Client: The target is small ribosomal subunit protein uS19c.

Target sequence: MTRSLKKNPFIAKHLLRKIAMLNTTWEKEIIVTWSRTSTIIPTMIGHTIAVHNGKEHFPIYITDRMVGHKLGEFSSTLNFRGHAKNDNRSRR

Starting antibody Fv: VH: EVQLVQSGAEVKKPGSSVKVSCKASGYTFTKYEIHWVRQAPGQGLEWIGEIFLPLDTIKYNQKFKDRATLTVDKSTSTAYMELSSLRSEDTAVYYCARQPDPDGYGFLAVWGQGTLVTVSS VL: DIQMTQSPSSVSASVGDRVTITCKASQSVEYELAWYQQKPGKSPKLLIYKAGTRASGVPSRFSDSGSGTDFTLTISSLQPEDFATYFCQQDEYDATTFGGGTKVEIK

The predicted pose of the binder on its target:
Amino acid sequence: MTRSLKKNPFIAKHLLRKIAMLNTTWEKEIIVTWSRTSTIIPTMIGHTIAVHNGKEHFPIYITDRMVGHKLGEFSSTLNFRGHAKNDNRSRR
Amino acid sequence: EVQLVQSGAEVKKPGSSVKVSCKASGYTFTKYEIHWVRQAPGQGLEWIGEIFLPLDTIKYNQKFKDRATLTVDKSTSTAYMELSSLRSEDTAVYYCARQPDPDGYGFLAVWGQGTLVTVSS
Amino acid sequence: DIQMTQSPSSVSASVGDRVTITCKASQSVEYELAWYQQKPGKSPKLLIYKAGTRASGVPSRFSDSGSGTDFTLTISSLQPEDFATYFCQQDEYDATTFGGGTKVEIK
């Protein structure tokens, strides 16, 4: 397993592809994801990524200080830190 | 209006190659990815590979890497899948498919009608 | 590659029954799972993807649940047109993979 031991940082396939596409076209659009476990990498700097927090997609503007952290660290579970509540908690 | 139309059924001998076409219409061809999936009779779905057109990159299922070739003709909005060194177990319906939105997810909303490739002596 | 294991392989049910189909991934795919319906002789049809989003035109009787490795598709009240084979698909990693399918037969 490569994920939990930091040997290979995990990044969801759709994020890599969307970032690559937007960087190639120089477009800036908000990227929507459920992937809280993806690692922020330098090619993401300057993008806004809306990360699901159990209720809604919360927008995060990516800065260089965030590189190496996981997206979920910047999208706190809203007031319901009760973790995994659902209608909406189907996001695990 | 978004459509993927595939070439017709083919009968091939073992050891030969087949090239299936997939003509796209109704959308901006170069903004989306094209996937190829096959289904042997009575079996499930098996991913062959994909072309990510925004960057012209190709990924293959490792099982097919040595025998499959994915190409496109952007001027005709047509994708192609070629499978070489055919065997009887390659008998299947071959599909091309496209994602619902150009958002990087490889979930497949628009499917071609399928192309039956039969490999027999 | 991520293995997707579906169960059961088939189920016989009556109109109006609640049918559940499970899909298990060999490692976490977070929320990156889709469900497809395929009728004999037809191309697959996308039902649900991206954390429970129903594709256009898909009835509300179709829903899913789960995350990580364990996922369930539910048909809350089976209709005659739901006779089909159902597949799951993960797309979290480079090589997308499909489950083996579950055939739903209506008596």

Consultant: All the structures and binding effects discussed here are predictions, and none is a measurement.

Client: Numbering sequentially along the heavy chain (HC) and light chain (LC), the first step is Y to S at position 105 in HC CDR3. What happens?

Consultant: It underperforms in silico. HC Y105 lies against target H14 and hydrogen-bonds to it, whereas serine hardly reaches it. LC E32 gains contact with that histidine, but apparently cannot make up for the tyrosine. The parent sequence stays.

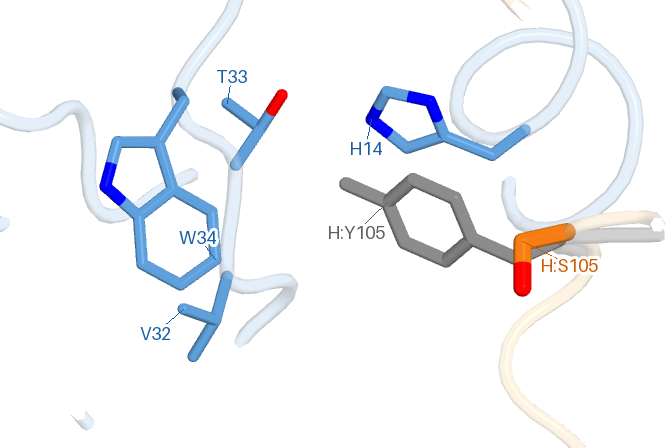
HC Y to S at position 105 near target H14 and W34, with the old side chain gray, the new one orange and target residues blue. Here and below, any dashes link polar atoms that lie close in one sampled model; the text counts only contacts that most of the models share.

Client: What about Y to R at position 31 in LC CDR1, together with T to R at position 96 in LC CDR3?

Consultant: The pair underperforms in silico and is dropped. Originally, LC Y31 rests on target W34 and LC T96 grazes target K13. The mutant has no reliably modelled binding arrangement. Extra positive charge may suit this basic site poorly, but neither mutation can be blamed alone.

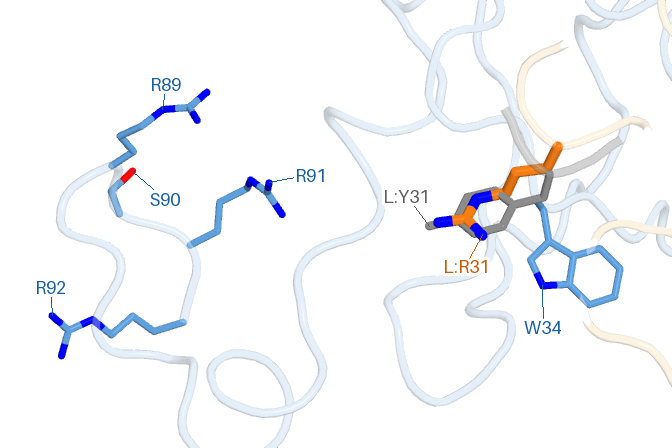
LC Y to R at position 31, with target W34 and R89 through R92.

Client: And D to F at position 91 in LC CDR3?

Consultant: That underperforms in silico by a wide margin. LC D91 forms a salt bridge with target K13, which phenylalanine cannot do. The mutant complex is too uncertain to describe, but lost charge pairing and added bulk are plausible causes. Aspartate stays.

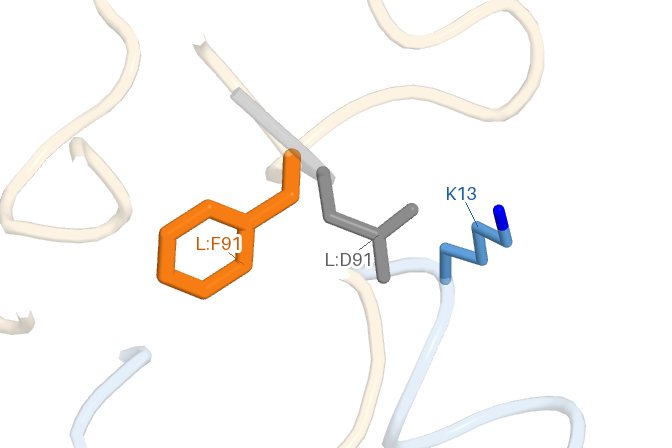
LC D to F at position 91, with target K13.

Client: How does LC Y to Q at position 31 fare?

Consultant: It roughly matches the parent sequence in silico and is not adopted. Glutamine still lies against target W34, and LC E32 gains contact with that ring and a hydrogen bond to target H14. Meanwhile, LC E30 loses its hydrogen bond to target S35, and HC K59 approaches the similarly charged target R17. These shifts may cancel out.

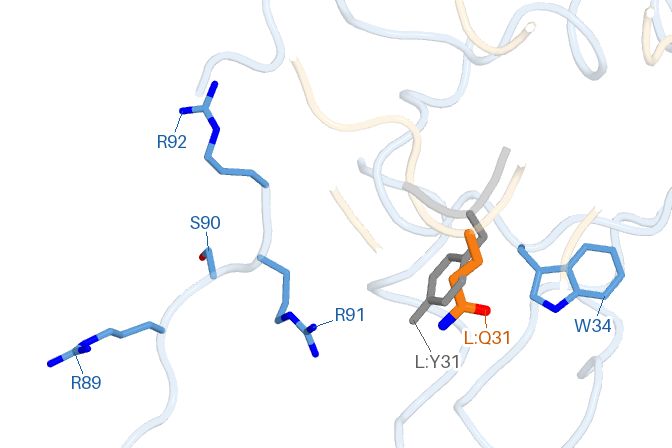
LC Y to Q at position 31, with target W34 and R89 through R92.

Client: Suppose that same mutation comes with D to S at position 103 in HC CDR3?

Consultant: Together they underperform in silico, so neither is kept. HC residue 103 only skims target H14 and K18 in either form, while LC Q31 now scarcely meets target W34. Since the glutamine alone is neutral, the cost seems to come from the serine or the combination, perhaps through losing negative charge near a basic surface.

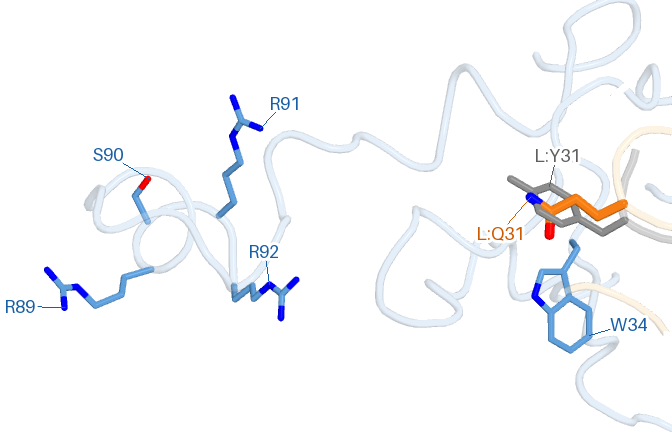
LC Y to Q at position 31, one of the paired mutations, with target W34 and R89 through R92.

Client: What about LC Y to F at position 31?

Consultant: Performance in silico is about the same, and tyrosine stays. Either ring sits against target W34, suggesting that the hydroxyl contributes little.

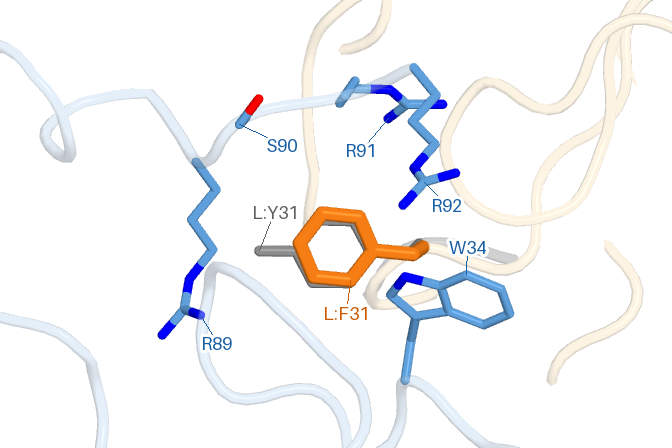
LC Y to F at position 31, with target W34 and R89 through R92.

Client: The next step is E to L at position 92 in LC CDR3.

Consultant: This outperforms the parent sequence in silico and replaces it. Leucine keeps the contact with target F10 and the backbone-to-backbone hydrogen bond with target K13, and also reaches target A12. LC E32 gains a hydrogen bond to target H14. An uncharged, hydrophobic side chain probably suits the nonpolar phenylalanine and alanine better than glutamate does.

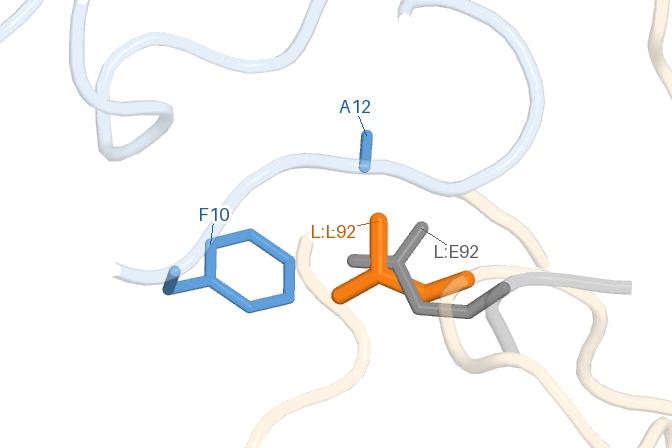
LC E to L at position 92, with target F10 and A12.

Client: What follows from L to V at position 55 in HC CDR2, plus Q to E at position 99 in HC CDR3?

Consultant: The combination outperforms in silico, and both mutations carry forward. Leucine contacts target A20 and T24, while valine keeps only A20 in this model. HC residue 99 has no persistent target contact before or after. Elsewhere, target R17 gains a hydrogen bond from the HC G104 backbone and a salt bridge with LC D91. Better engagement of that arginine may explain the gain, but the credit cannot be divided between the mutations.

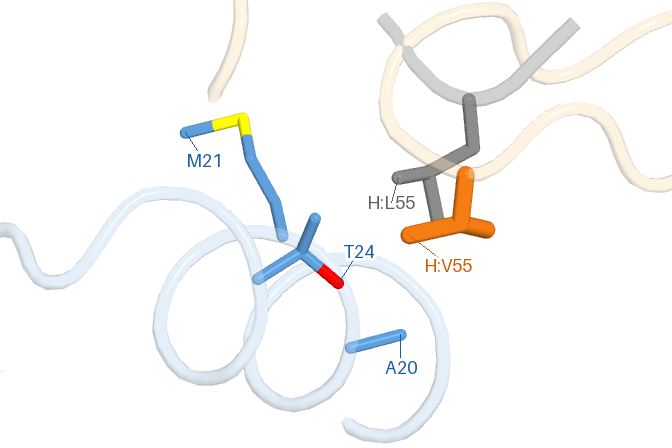
HC L to V at position 55, with target A20, M21 and T24.

Client: And LC L to Y at position 92?

Consultant: It comes out about level in silico, so leucine remains. Tyrosine preserves leucine's contacts, leans on target S35 and hydrogen-bonds to target S35 and T37. LC T96 also gains a hydrogen bond to target K13. However, LC E30 loses its hold on target S35, so tyrosine may partly be taking over a neighbour's job.

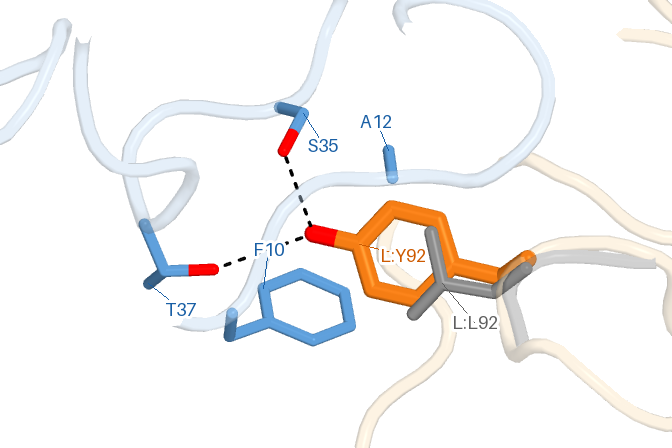
LC L to Y at position 92, with target F10, A12, S35 and T37.

Client: What does D to Q at position 94 in LC CDR3 do?

Consultant: It makes little difference in silico and is not retained. Both residues hydrogen-bond to target K13 through their own backbone, which probably explains the tolerance for another side chain.

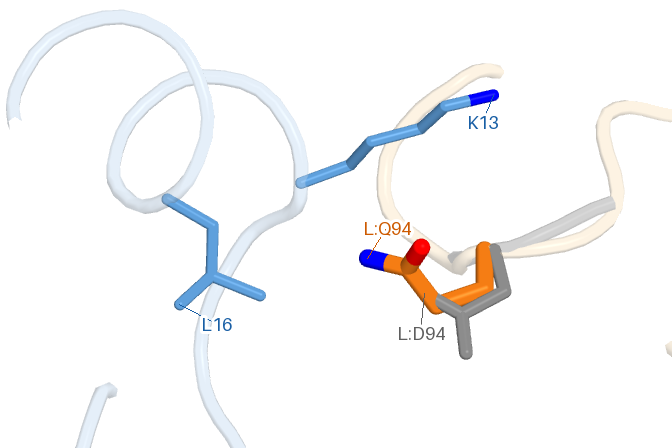
LC D to Q at position 94, with target K13 and L16.

Client: How about G to E at position 106 in HC CDR3?

Consultant: The mutant underperforms in silico, so glycine stays. Glycine only brushes target R17, whereas glutamate presses against target K13 and R17 and forms salt bridges with both. Yet HC E50 loses its bridge to that lysine, and the arginine loses its bridge to LC D91 and its packing with HC E33. The new acid seems to compete for partners that are already well served.

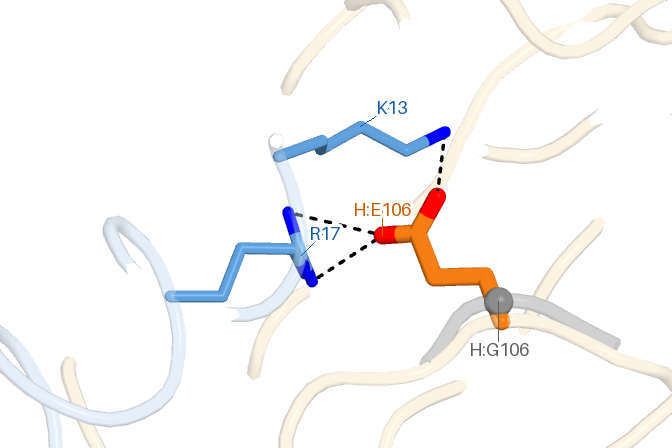
HC G to E at position 106, with target K13 and R17.

Client: What if E to R at position 30 in LC CDR1 accompanies LC D to Q at position 91?

Consultant: In silico, this step underperforms severely and is discarded. In the parent sequence, LC E30 hydrogen-bonds to target S35 and T37, and LC D91 bridges to target K13 and R17. No dependable complex emerges for the mutant. The result fits a need for the acid at LC position 91, as the earlier phenylalanine suggests, though the arginine may also contribute.

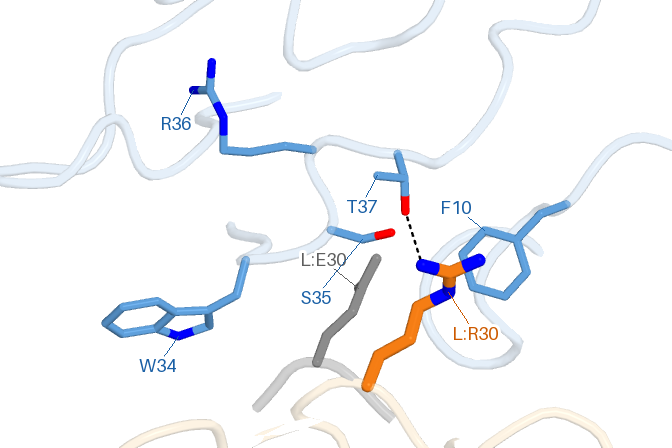
LC E to R at position 30, with target F10 and W34 through T37.

Client: And Y to F at position 93 in LC CDR3?

Consultant: The two perform about equally in silico, and tyrosine is kept. Both contact target F10, so the ring appears sufficient without its hydroxyl.

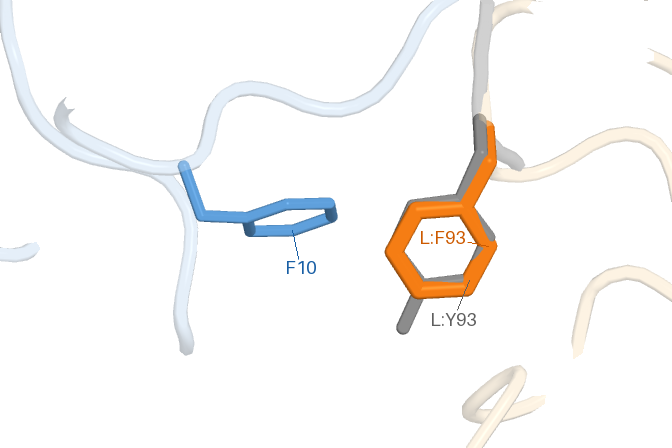
LC Y to F at position 93, with target F10.

Client: What comes of E to Q at position 32 in LC CDR1, with LC D to K at position 94?

Consultant: There is no clear change in silico, and the parent sequence stands. LC Q32 gives up glutamate's hydrogen bond to target H14, while LC K94 maintains the backbone bond to target K13. HC E50 loses its salt bridge to that lysine. These losses seem tolerable here, although opposing effects could be hidden within the pair.

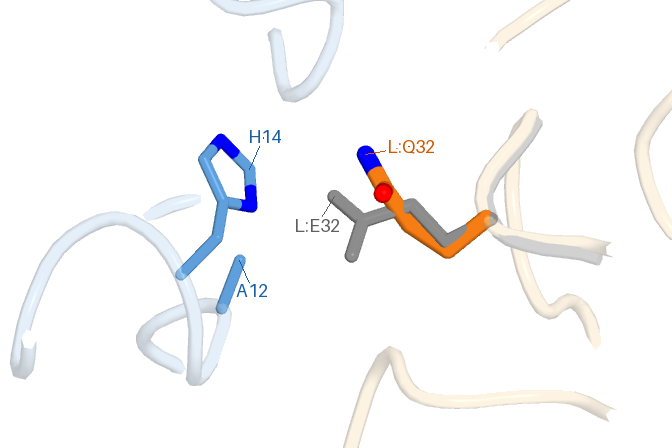
LC E to Q at position 32, with target A12 and H14.

Client: How does HC Y to Q at position 105 compare?

Consultant: Glutamine underperforms tyrosine in silico and is rejected. It still lies against target H14, but the hydrogen bonds to that histidine from this position and from LC E32 both disappear. Taken with the serine result, this suggests that a polar group alone cannot replace tyrosine's ring and hydroxyl.

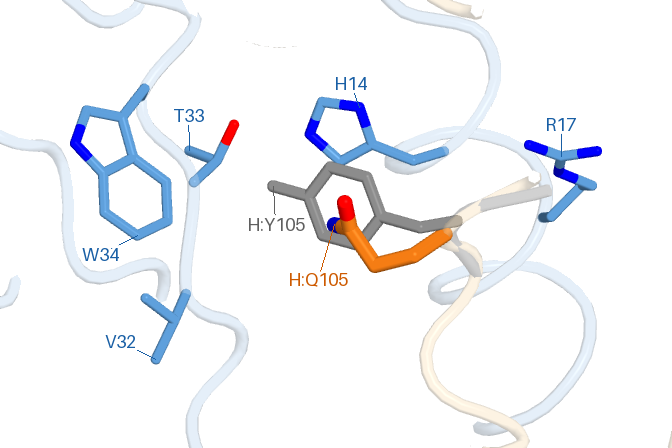
HC Y to Q at position 105, with target H14, R17 and W34.

Client: And LC E to T at position 32?

Consultant: Threonine outperforms in silico and joins the parent sequence. It makes only glancing contact with target H14, where glutamate forms a hydrogen bond. The contacts do not explain the improvement.

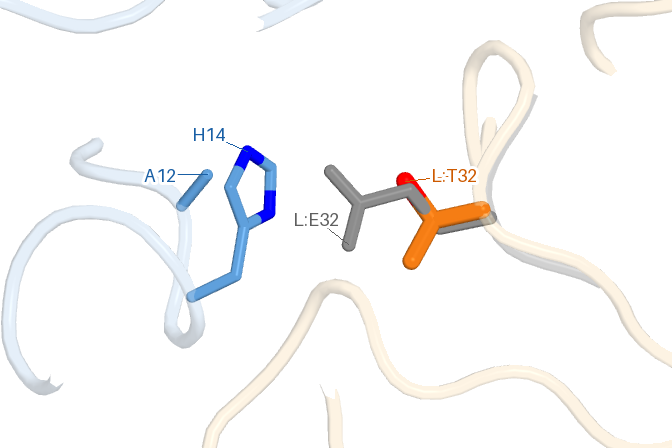
LC E to T at position 32, with target A12 and H14.

Client: Which design is best overall?

Consultant: The one carrying HC V55 and E99 with LC T32 and L92, which far outperforms the starting design in silico.

Its sequence: VH: EVQLVQSGAEVKKPGSSVKVSCKASGYTFTKYEIHWVRQAPGQGLEWIGEIFLPVDTIKYNQKFKDRATLTVDKSTSTAYMELSSLRSEDTAVYYCAREPDPDGYGFLAVWGQGTLVTVSS VL: DIQMTQSPSSVSASVGDRVTITCKASQSVEYTLAWYQQKPGKSPKLLIYKAGTRASGVPSRFSDSGSGTDFTLTISSLQPEDFATYFCQQDLYDATTFGGGTKVEIK

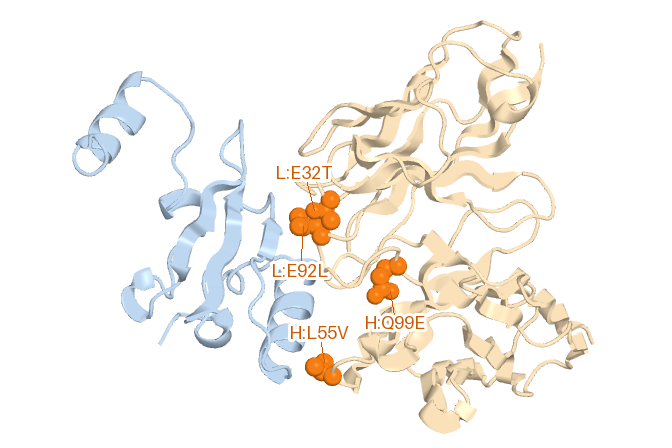
The whole final complex, with the target pale blue, the binder pale orange and side chains that differ from the start as orange spheres.

Client: What does this target want from a binder?

Consultant: The predictions favor a cluster of acids, HC E33, HC E50 and especially LC D91, around target K13 and R17. They also favor tyrosine at HC position 105 against target H14, and leucine or tyrosine at LC position 92 over target F10 and A12.

Around that core, nonpolar HC F52, P54 and V55 cover the target helix from R17 to T24, and LC E30 hydrogen-bonds to target S35 and T37. LC position 93 accepts tyrosine or phenylalanine against target F10, while LC position 31 accepts either ring or glutamine against target W34. LC position 94 works through its backbone and appears permissive. Threonine at LC position 32 is favored, as are HC V55 and E99 taken together.

The predictions argue against replacing LC D91 or HC Y105, crowding another acid in at HC position 106, or combining HC S103 with LC Q31. Both pairs that introduce arginine also fare poorly. A new contact is best judged alongside the contacts it displaces.